Mutating a nanobody against a phytocyanin domain

The starting design is a nanobody modelled against a phytocyanin domain-containing protein from the BOP clade of grasses, where it sits across a patch of loops and a short helix.

Target sequence: MWRCLCMSMLFKYSPSAHNVVAVNAAGYKSCSAPRGAKVYKSGSDRVTLARGTNYFICSFPGHCQAGMKIAVTAA

Starting nanobody: QVQLVESGGGLVQAGGSLRLSCAASGFTEGINLTAWYRQAPGKEREWVAAILSPGGTTRYADSVKGRFTISRDNAKNTVYLQMNSLKPEDTAVYYCNVLKRSGGPFPKDYWGQGTQVTVSA

Folding the sequences together gives this model.
Amino acid sequence: MWRCLCMSMLFKYSPSAHNVVAVNAAGYKSCSAPRGAKVYKSGSDRVTLARGTNYFICSFPGHCQAGMKIAVTAA
Amino acid sequence: QVQLVESGGGLVQAGGSLRLSCAASGFTEGINLTAWYRQAPGKEREWVAAILSPGGTTRYADSVKGRFTISRDNAKNTVYLQMNSLKPEDTAVYYCNVLKRSGGPFPKDYWGQGTQVTVSA
Repeated sequence: MWRCLCMSMLFKYSPSAHNVVAVNAAGYKSCSAPRGAKVYKSGSDRVTLARGTNYFICSFPGHCQAGMKIAVTAA
Repeated sequence: QVQLVESGGGLVQAGGSLRLSCAASGFTEGINLTAWYRQAPGKEREWVAAILSPGGTTRYADSVKGRFTISRDNAKNTVYLQMNSLKPEDTAVYYCNVLKRSGGPFPKDYWGQGTQVTVSA
């Protein structure tokens, strides 16, 4: 049975106002990034999803709290 | 129909003050965040300050903390940036940005046309 470990997500955004930071579930809830978190900032990023739930936030001040975040599950 | 109208830019000497306004109209749902960005010639646009709605929590870039104050008048649907102790390095086009919840997975942002601030030595 083929698994979706190679699924990807395309993030398109204005890079002067947003970024994409890979976080864990705690960071998603608290809108904080752990030390050394992977940061995407090109404005058009294709990100390979790991199996399970993947969490991303925008780390620009206030953006995550205003709803600029996503949880996506790849099975 | 959605419009952001910036005003209050101008020429001022170092040490002076200006107040920028961002008047928002045409939004059918509440605004989640309003922010100010600026872009100096030859530089990338940089974030300056933000105010969340609701709650009114404010955030500032280190370069302006203590000199700039962001505030909101909900009755007028207008956000202000009070800029005190202005320096020549504050010279830039200042842009208003609104982050509003949309029907999609990400909030949608809207931008004003910008207002020029020039601080002479």

All structures and binding effects here are computed, and would need experiments to confirm them. Residues are numbered sequentially along each chain, not by an antibody scheme.

In the binder's CDR1, Asn32 hydrogen-bonds to the backbone of target Ala66, and Leu33 rests on target Gly62, His63 and Ala66. In CDR2, Leu52 meets target Gly62 and Gln65, and Arg59 lies against target Pro61. In CDR3, Leu99 touches target His63, Asp109 hydrogen-bonds to target His18, and Phe106 and Pro107 cover the area around target Met68. The framework contributes too: Tyr37 and Trp111 reach target Ala17, Arg45 target Ser16, and Trp47 target Pro61. Each variant makes one mutation in the working design, the best binder so far, and is compared with it.

What does tryptophan in place of Asp109 do?

Prediction: The mutation is computed to be unfavorable. Aspartate hydrogen-bonds to target His18, and a bulky indole probably cannot stand in for that small polar partner. The variant has no reliable pose to confirm this.

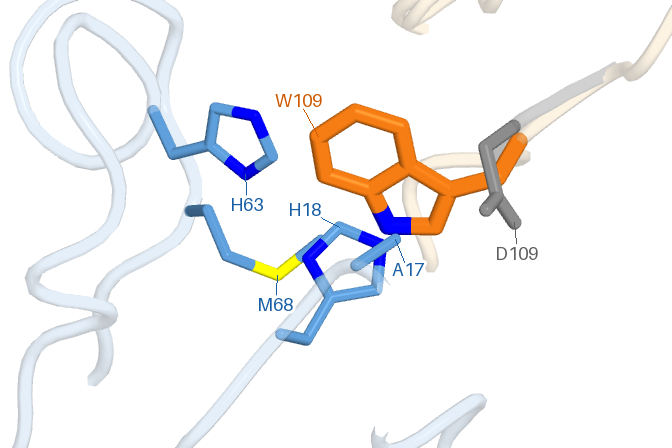
Tryptophan (orange) in place of Asp109 (gray), overlaid on the earlier pose, with target Ala17, His18, His63 and Met68 in blue. Only one of the repeated predictions is pictured each time, with dashes for its possible hydrogen bonds; the description keeps to bonds found in a majority of the models.

How does tyrosine in place of Leu52 fare?

Prediction: Predicted affinity is lower. Leucine lies against target Gly62 and Gln65, where a larger ring may fit less well, but the variant's placement is too uncertain to show new contacts.

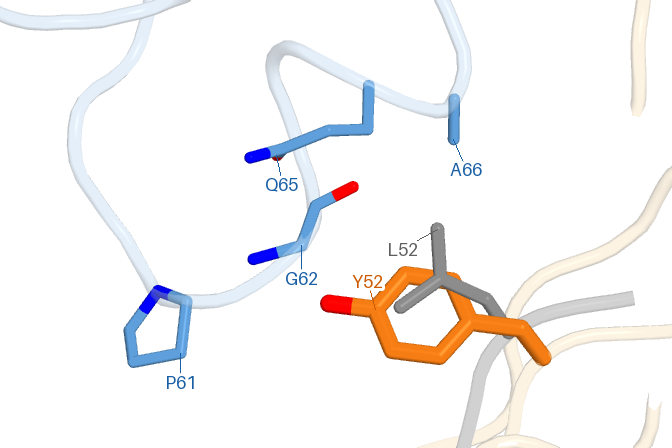
Tyrosine in place of Leu52, with target Pro61, Gly62, Gln65 and Ala66.

What about histidine in place of Arg59?

Prediction: Predicted affinity is much higher, and this variant becomes the working design. Histidine keeps the contact with target Pro61, while binder Arg45 gains hydrogen bonds to target Ser14 and Ser16. A compact ring may sit against proline better than a long, charged chain does, letting the framework settle onto the serines.

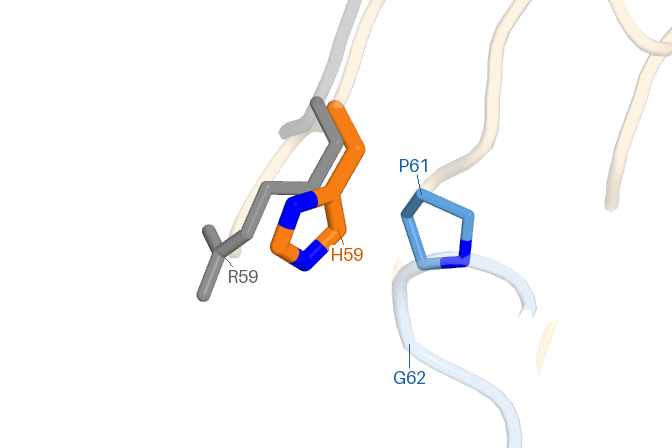
Histidine in place of Arg59, with target Pro61 and Gly62.

What follows from phenylalanine in place of Ala50, in CDR2?

Prediction: This is computed to be strongly unfavorable. Alanine only grazes target Pro61, whereas phenylalanine presses on both Pro61 and Gly62. However, binder Leu33 loses target His63, binder Tyr37 loses its packing against target Ala17, and binder Arg45 loses its bond to target Ser14. The ring seems to act as a wedge, gaining local contact at the expense of the wider fit.

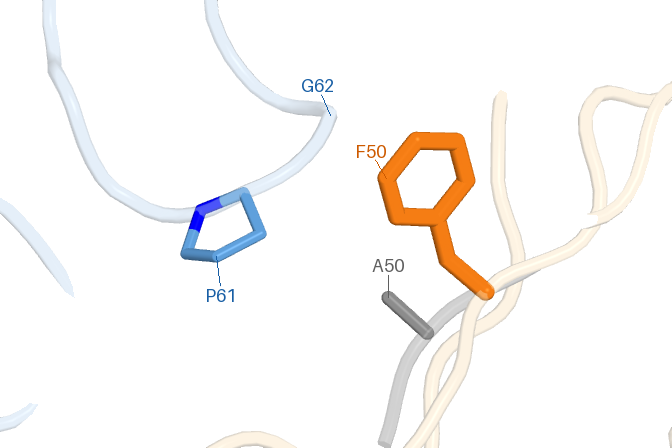
Phenylalanine in place of Ala50, with target Pro61 and Gly62.

How does the binder respond to asparagine in place of Leu99?

Prediction: Modelled affinity is far lower. In the working design, leucine spans target His18, His63 and Met68, but asparagine reaches only Met68, and binder Arg45 loses both serine bonds. A polar amide is probably a poor filler for the space between two rings and a methionine.

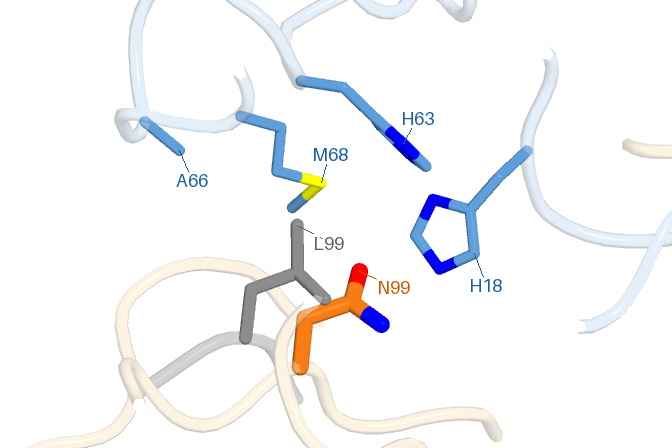
Asparagine in place of Leu99, with target His18, His63, Ala66 and Met68.

What is the effect of tryptophan in place of Pro107?

Prediction: Predicted affinity is about the same, and proline stays. Tryptophan covers target Gly67 and Met68 as proline does, although binder Asn32 and Leu33 lose touch with target Ala66. The larger nonpolar surface may offset those losses.

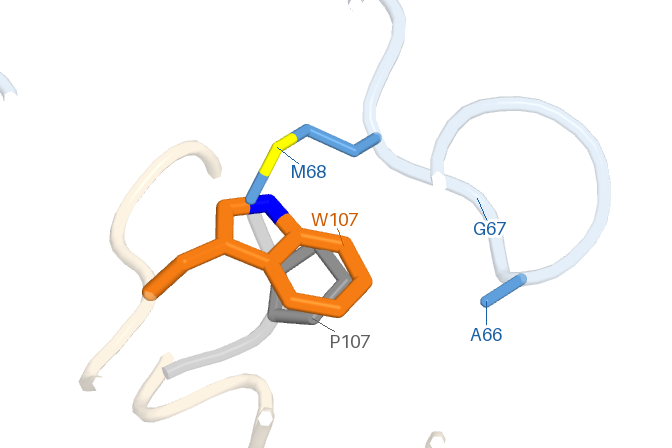
Tryptophan in place of Pro107, with target Ala66, Gly67 and Met68.

How does isoleucine in place of Leu52 compare?

Prediction: The swap is computed to be unfavorable. Leucine now touches target Gly62, Gln65 and Ala66, while isoleucine retains only Gly62, and binder Arg45 loses its bond to target Ser14. The two side chains are equal in size, so branching nearer the backbone probably costs reach.

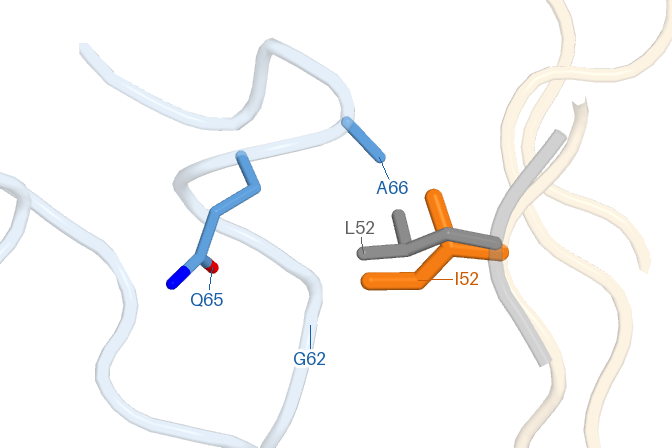
Isoleucine in place of Leu52, with target Gly62, Gln65 and Ala66.

What happens with asparagine in place of Pro107?

Prediction: Predicted affinity is much lower. Proline's contacts with target Gly67 and Met68 disappear, asparagine finds no lasting partner, and binder Arg45 loses both serine bonds. Since tryptophan is tolerated, the position appears to need nonpolar surface more than proline's rigidity.

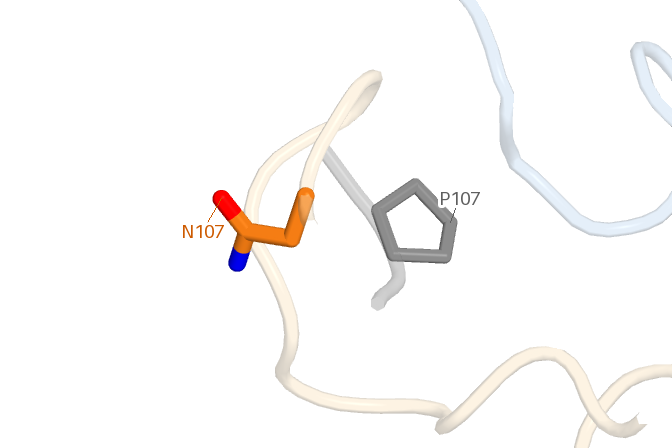
Asparagine in place of Pro107, with the earlier binder overlaid on the new pose.

With His59 now in the binder, what does tyrosine in place of Leu52 do?

Prediction: It is again computed to be unfavorable. Tyrosine touches target Gln65 and Ala66 and hydrogen-bonds to the Gln65 backbone, but it gives up target Gly62, and binder Leu33 loses target Ala66. The added bond apparently does not repay the loss of leucine's close fit.

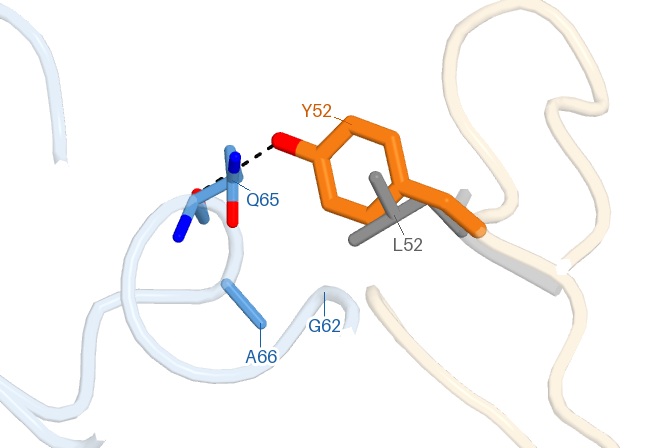
Tyrosine in place of Leu52, with target Gly62, Gln65 and Ala66.

How does methionine in place of Leu33 fare?

Prediction: Computed affinity is far lower. Methionine meets target Gly62, His63 and Ala66 just as leucine does, and the only contact lost is between binder Leu52 and target Ala66. That hardly explains so large an effect, though a more flexible chain may cost more to hold in place.

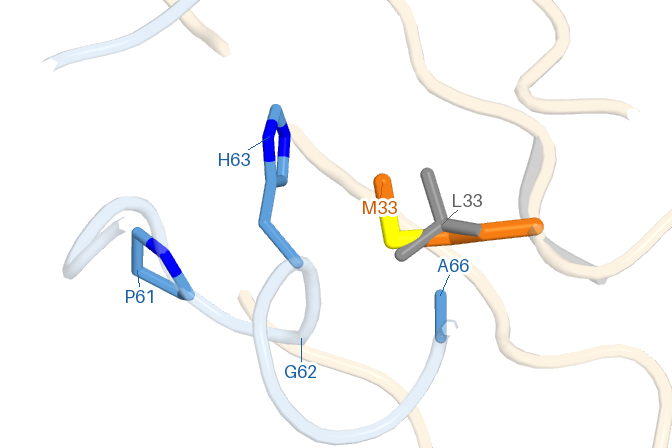
Methionine in place of Leu33, with target Pro61, Gly62, His63 and Ala66.

What comes of arginine in place of Asn32?

Prediction: The mutation is computed to be favorable and joins His59 in the working design. Arginine still lies against target Ala66 but lacks asparagine's hydrogen bond to its backbone, so the contacts do not account for the gain.

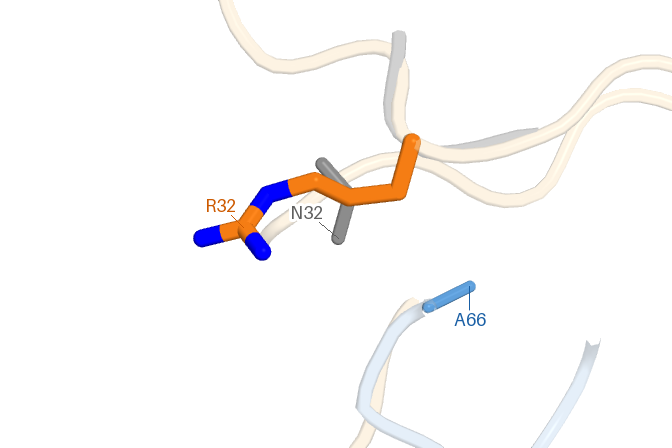
Arginine in place of Asn32, with target Ala66.

What about tryptophan in place of Leu33?

Prediction: Predicted affinity is much lower. Leucine fits against target Gly62, His63 and Ala66, whereas the variant yields no dependable binding arrangement. The indole is probably too large for a site so close to the target's backbone.

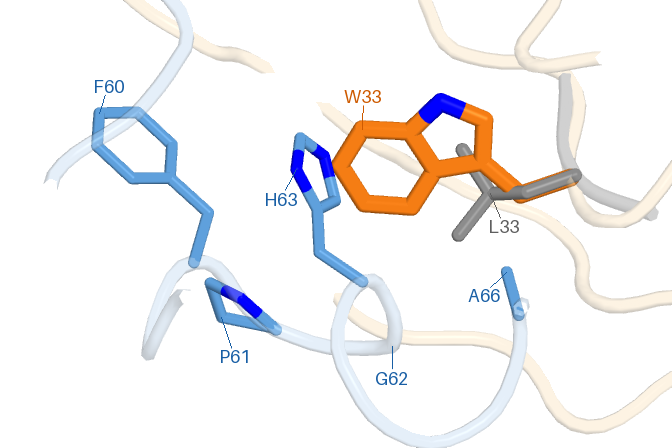
Tryptophan in place of Leu33, overlaid on the earlier pose, with target Phe60, Pro61, Gly62, His63 and Ala66.

What does phenylalanine in place of Leu99 do?

Prediction: It is computed to be strongly unfavorable. The ring keeps target Met68 but loses target His18 and His63. Contacts shift elsewhere too: binder Tyr37 gains a bond to the backbone of target Ala17, while binder Arg45 loses both serine bonds. Hydrophobicity without leucine's shape seems insufficient here.

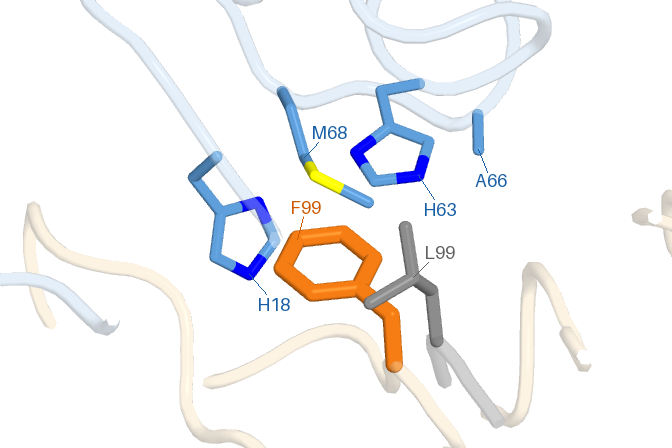
Phenylalanine in place of Leu99, with target His18, His63, Ala66 and Met68.

How does serine in place of Phe106 compare?

Prediction: Predicted affinity is essentially unchanged, and phenylalanine stays. The ring lies across target Met68, Lys69 and Ile70, whereas serine only brushes target Gly67 and Met68. Binder Pro105 picks up target Ile70, which may compensate.

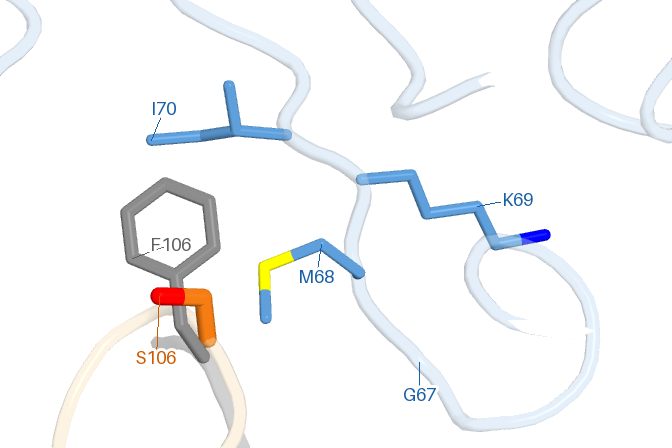
Serine in place of Phe106, with target Gly67, Met68, Lys69 and Ile70.

What happens with phenylalanine in place of Leu33?

Prediction: Modelled affinity is far lower. As with tryptophan, the variant cannot be placed with confidence. The space that leucine fills beside target Gly62, His63 and Ala66 probably cannot take an aromatic ring.

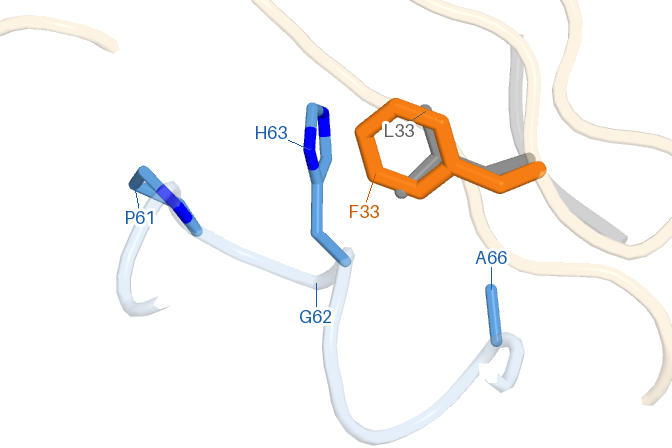
Phenylalanine in place of Leu33, with target Pro61, Gly62, His63 and Ala66.

What is the effect of glycine in place of His59?

Prediction: The mutation is computed to be very unfavorable. Without a side chain, the position loses target Pro61. Binder Arg45 loses both serine bonds, and binder Tyr37 shifts from target Ala17 to Phe60. This supports the idea that histidine helps seat the framework.

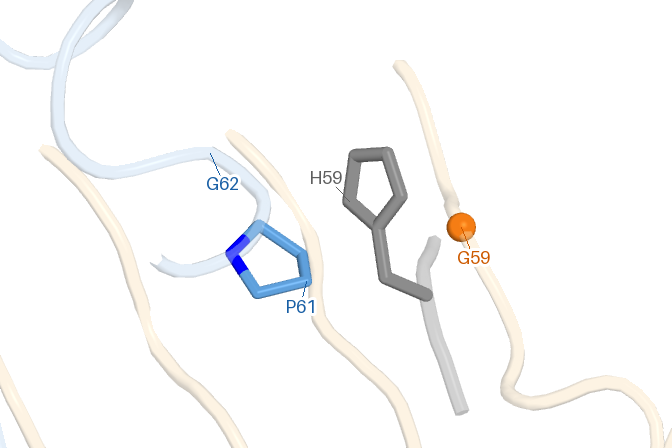
Glycine in place of His59, with target Pro61 and Gly62.

What follows from arginine in place of Pro54, in CDR2?

Prediction: Predicted affinity is higher, and the mutation enters the working design. Neither residue makes lasting contact with the target, but binder Arg32 gains a hydrogen bond to the backbone of target Ala66. The benefit may be indirect, perhaps through a change in loop flexibility.

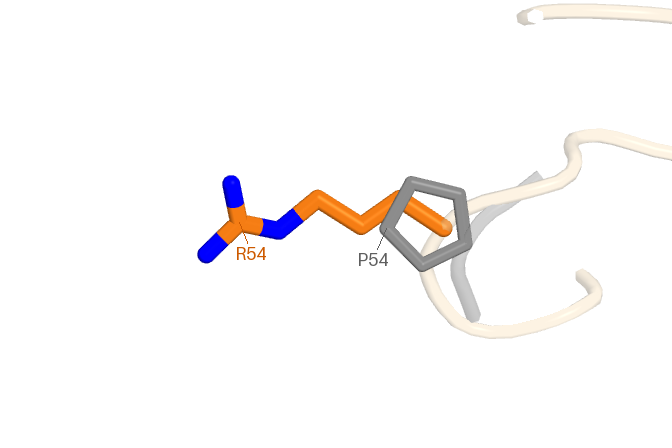
Arginine in place of Pro54 on the binder.

How does valine in place of Leu99 fare?

Prediction: Predicted affinity is much lower. Valine keeps target His18 and Met68 but seems too short to reach target His63. Binder Arg32 moves from target Ala66 to Gly67, binder Leu33 also loses Ala66, and binder Arg45 loses its bond to target Ser14. Every replacement tried for Leu99 gives up target His63, suggesting that this contact matters.

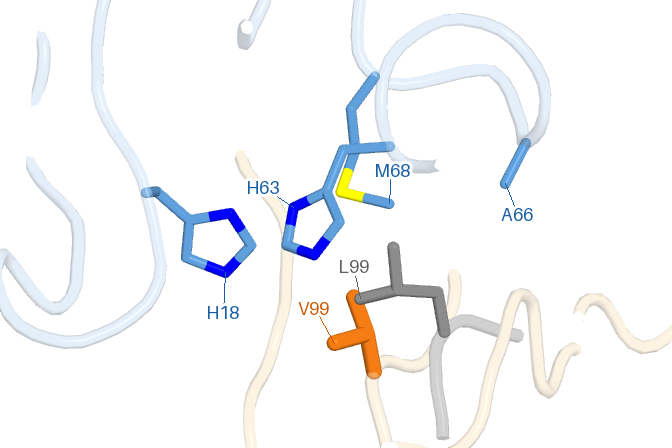
Valine in place of Leu99, with target His18, His63, Ala66 and Met68.

The best design overall carries arginine in place of Asn32, arginine in place of Pro54 and histidine in place of Arg59. Its predicted affinity is much higher than that of the starting design, and its interface is modelled with confidence.

Final nanobody: QVQLVESGGGLVQAGGSLRLSCAASGFTEGIRLTAWYRQAPGKEREWVAAILSRGGTTHYADSVKGRFTISRDNAKNTVYLQMNSLKPEDTAVYYCNVLKRSGGPFPKDYWGQGTQVTVSA

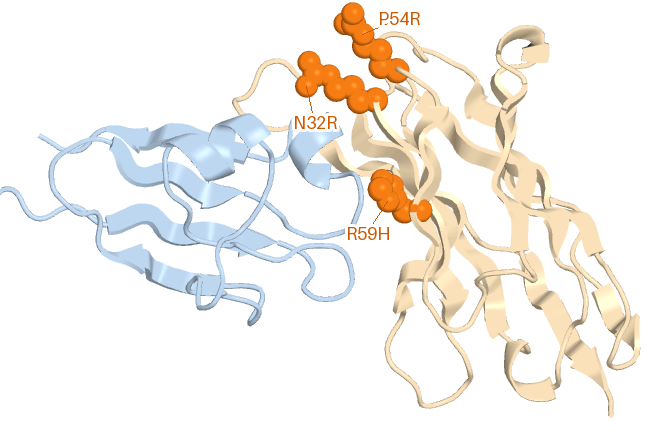
The final complex, with the target in pale blue, the binder in pale orange and the side chains that differ from the start as orange spheres.

Against this target, the predictions favor a closely fitted core of binder leucines: Leu33 on target Gly62, His63 and Ala66, Leu52 on target Gly62, Gln65 and Ala66, and Leu99 among target His18, His63 and Met68. Around that core, they favor histidine at binder position 59 against target Pro61, a side chain with nonpolar surface at 107 over target Gly67 and Met68, and aspartate over tryptophan at 109 beside target His18. The hydrogen bonds from binder Arg45 to target Ser14 and Ser16 appear to mark a well-seated framework, though no variant tests that residue directly. Arginine is computed to help at binder positions 32 and 54, for less clear reasons, and position 106 tolerates serine.

The predictions disfavor aromatic rings at binder positions 33, 50, 52 and 99, asparagine at 99 or 107, and removal of the side chain at 59. Even conservative replacements of the core leucines lower predicted affinity, so this surface appears to reward matching shape more than added bulk.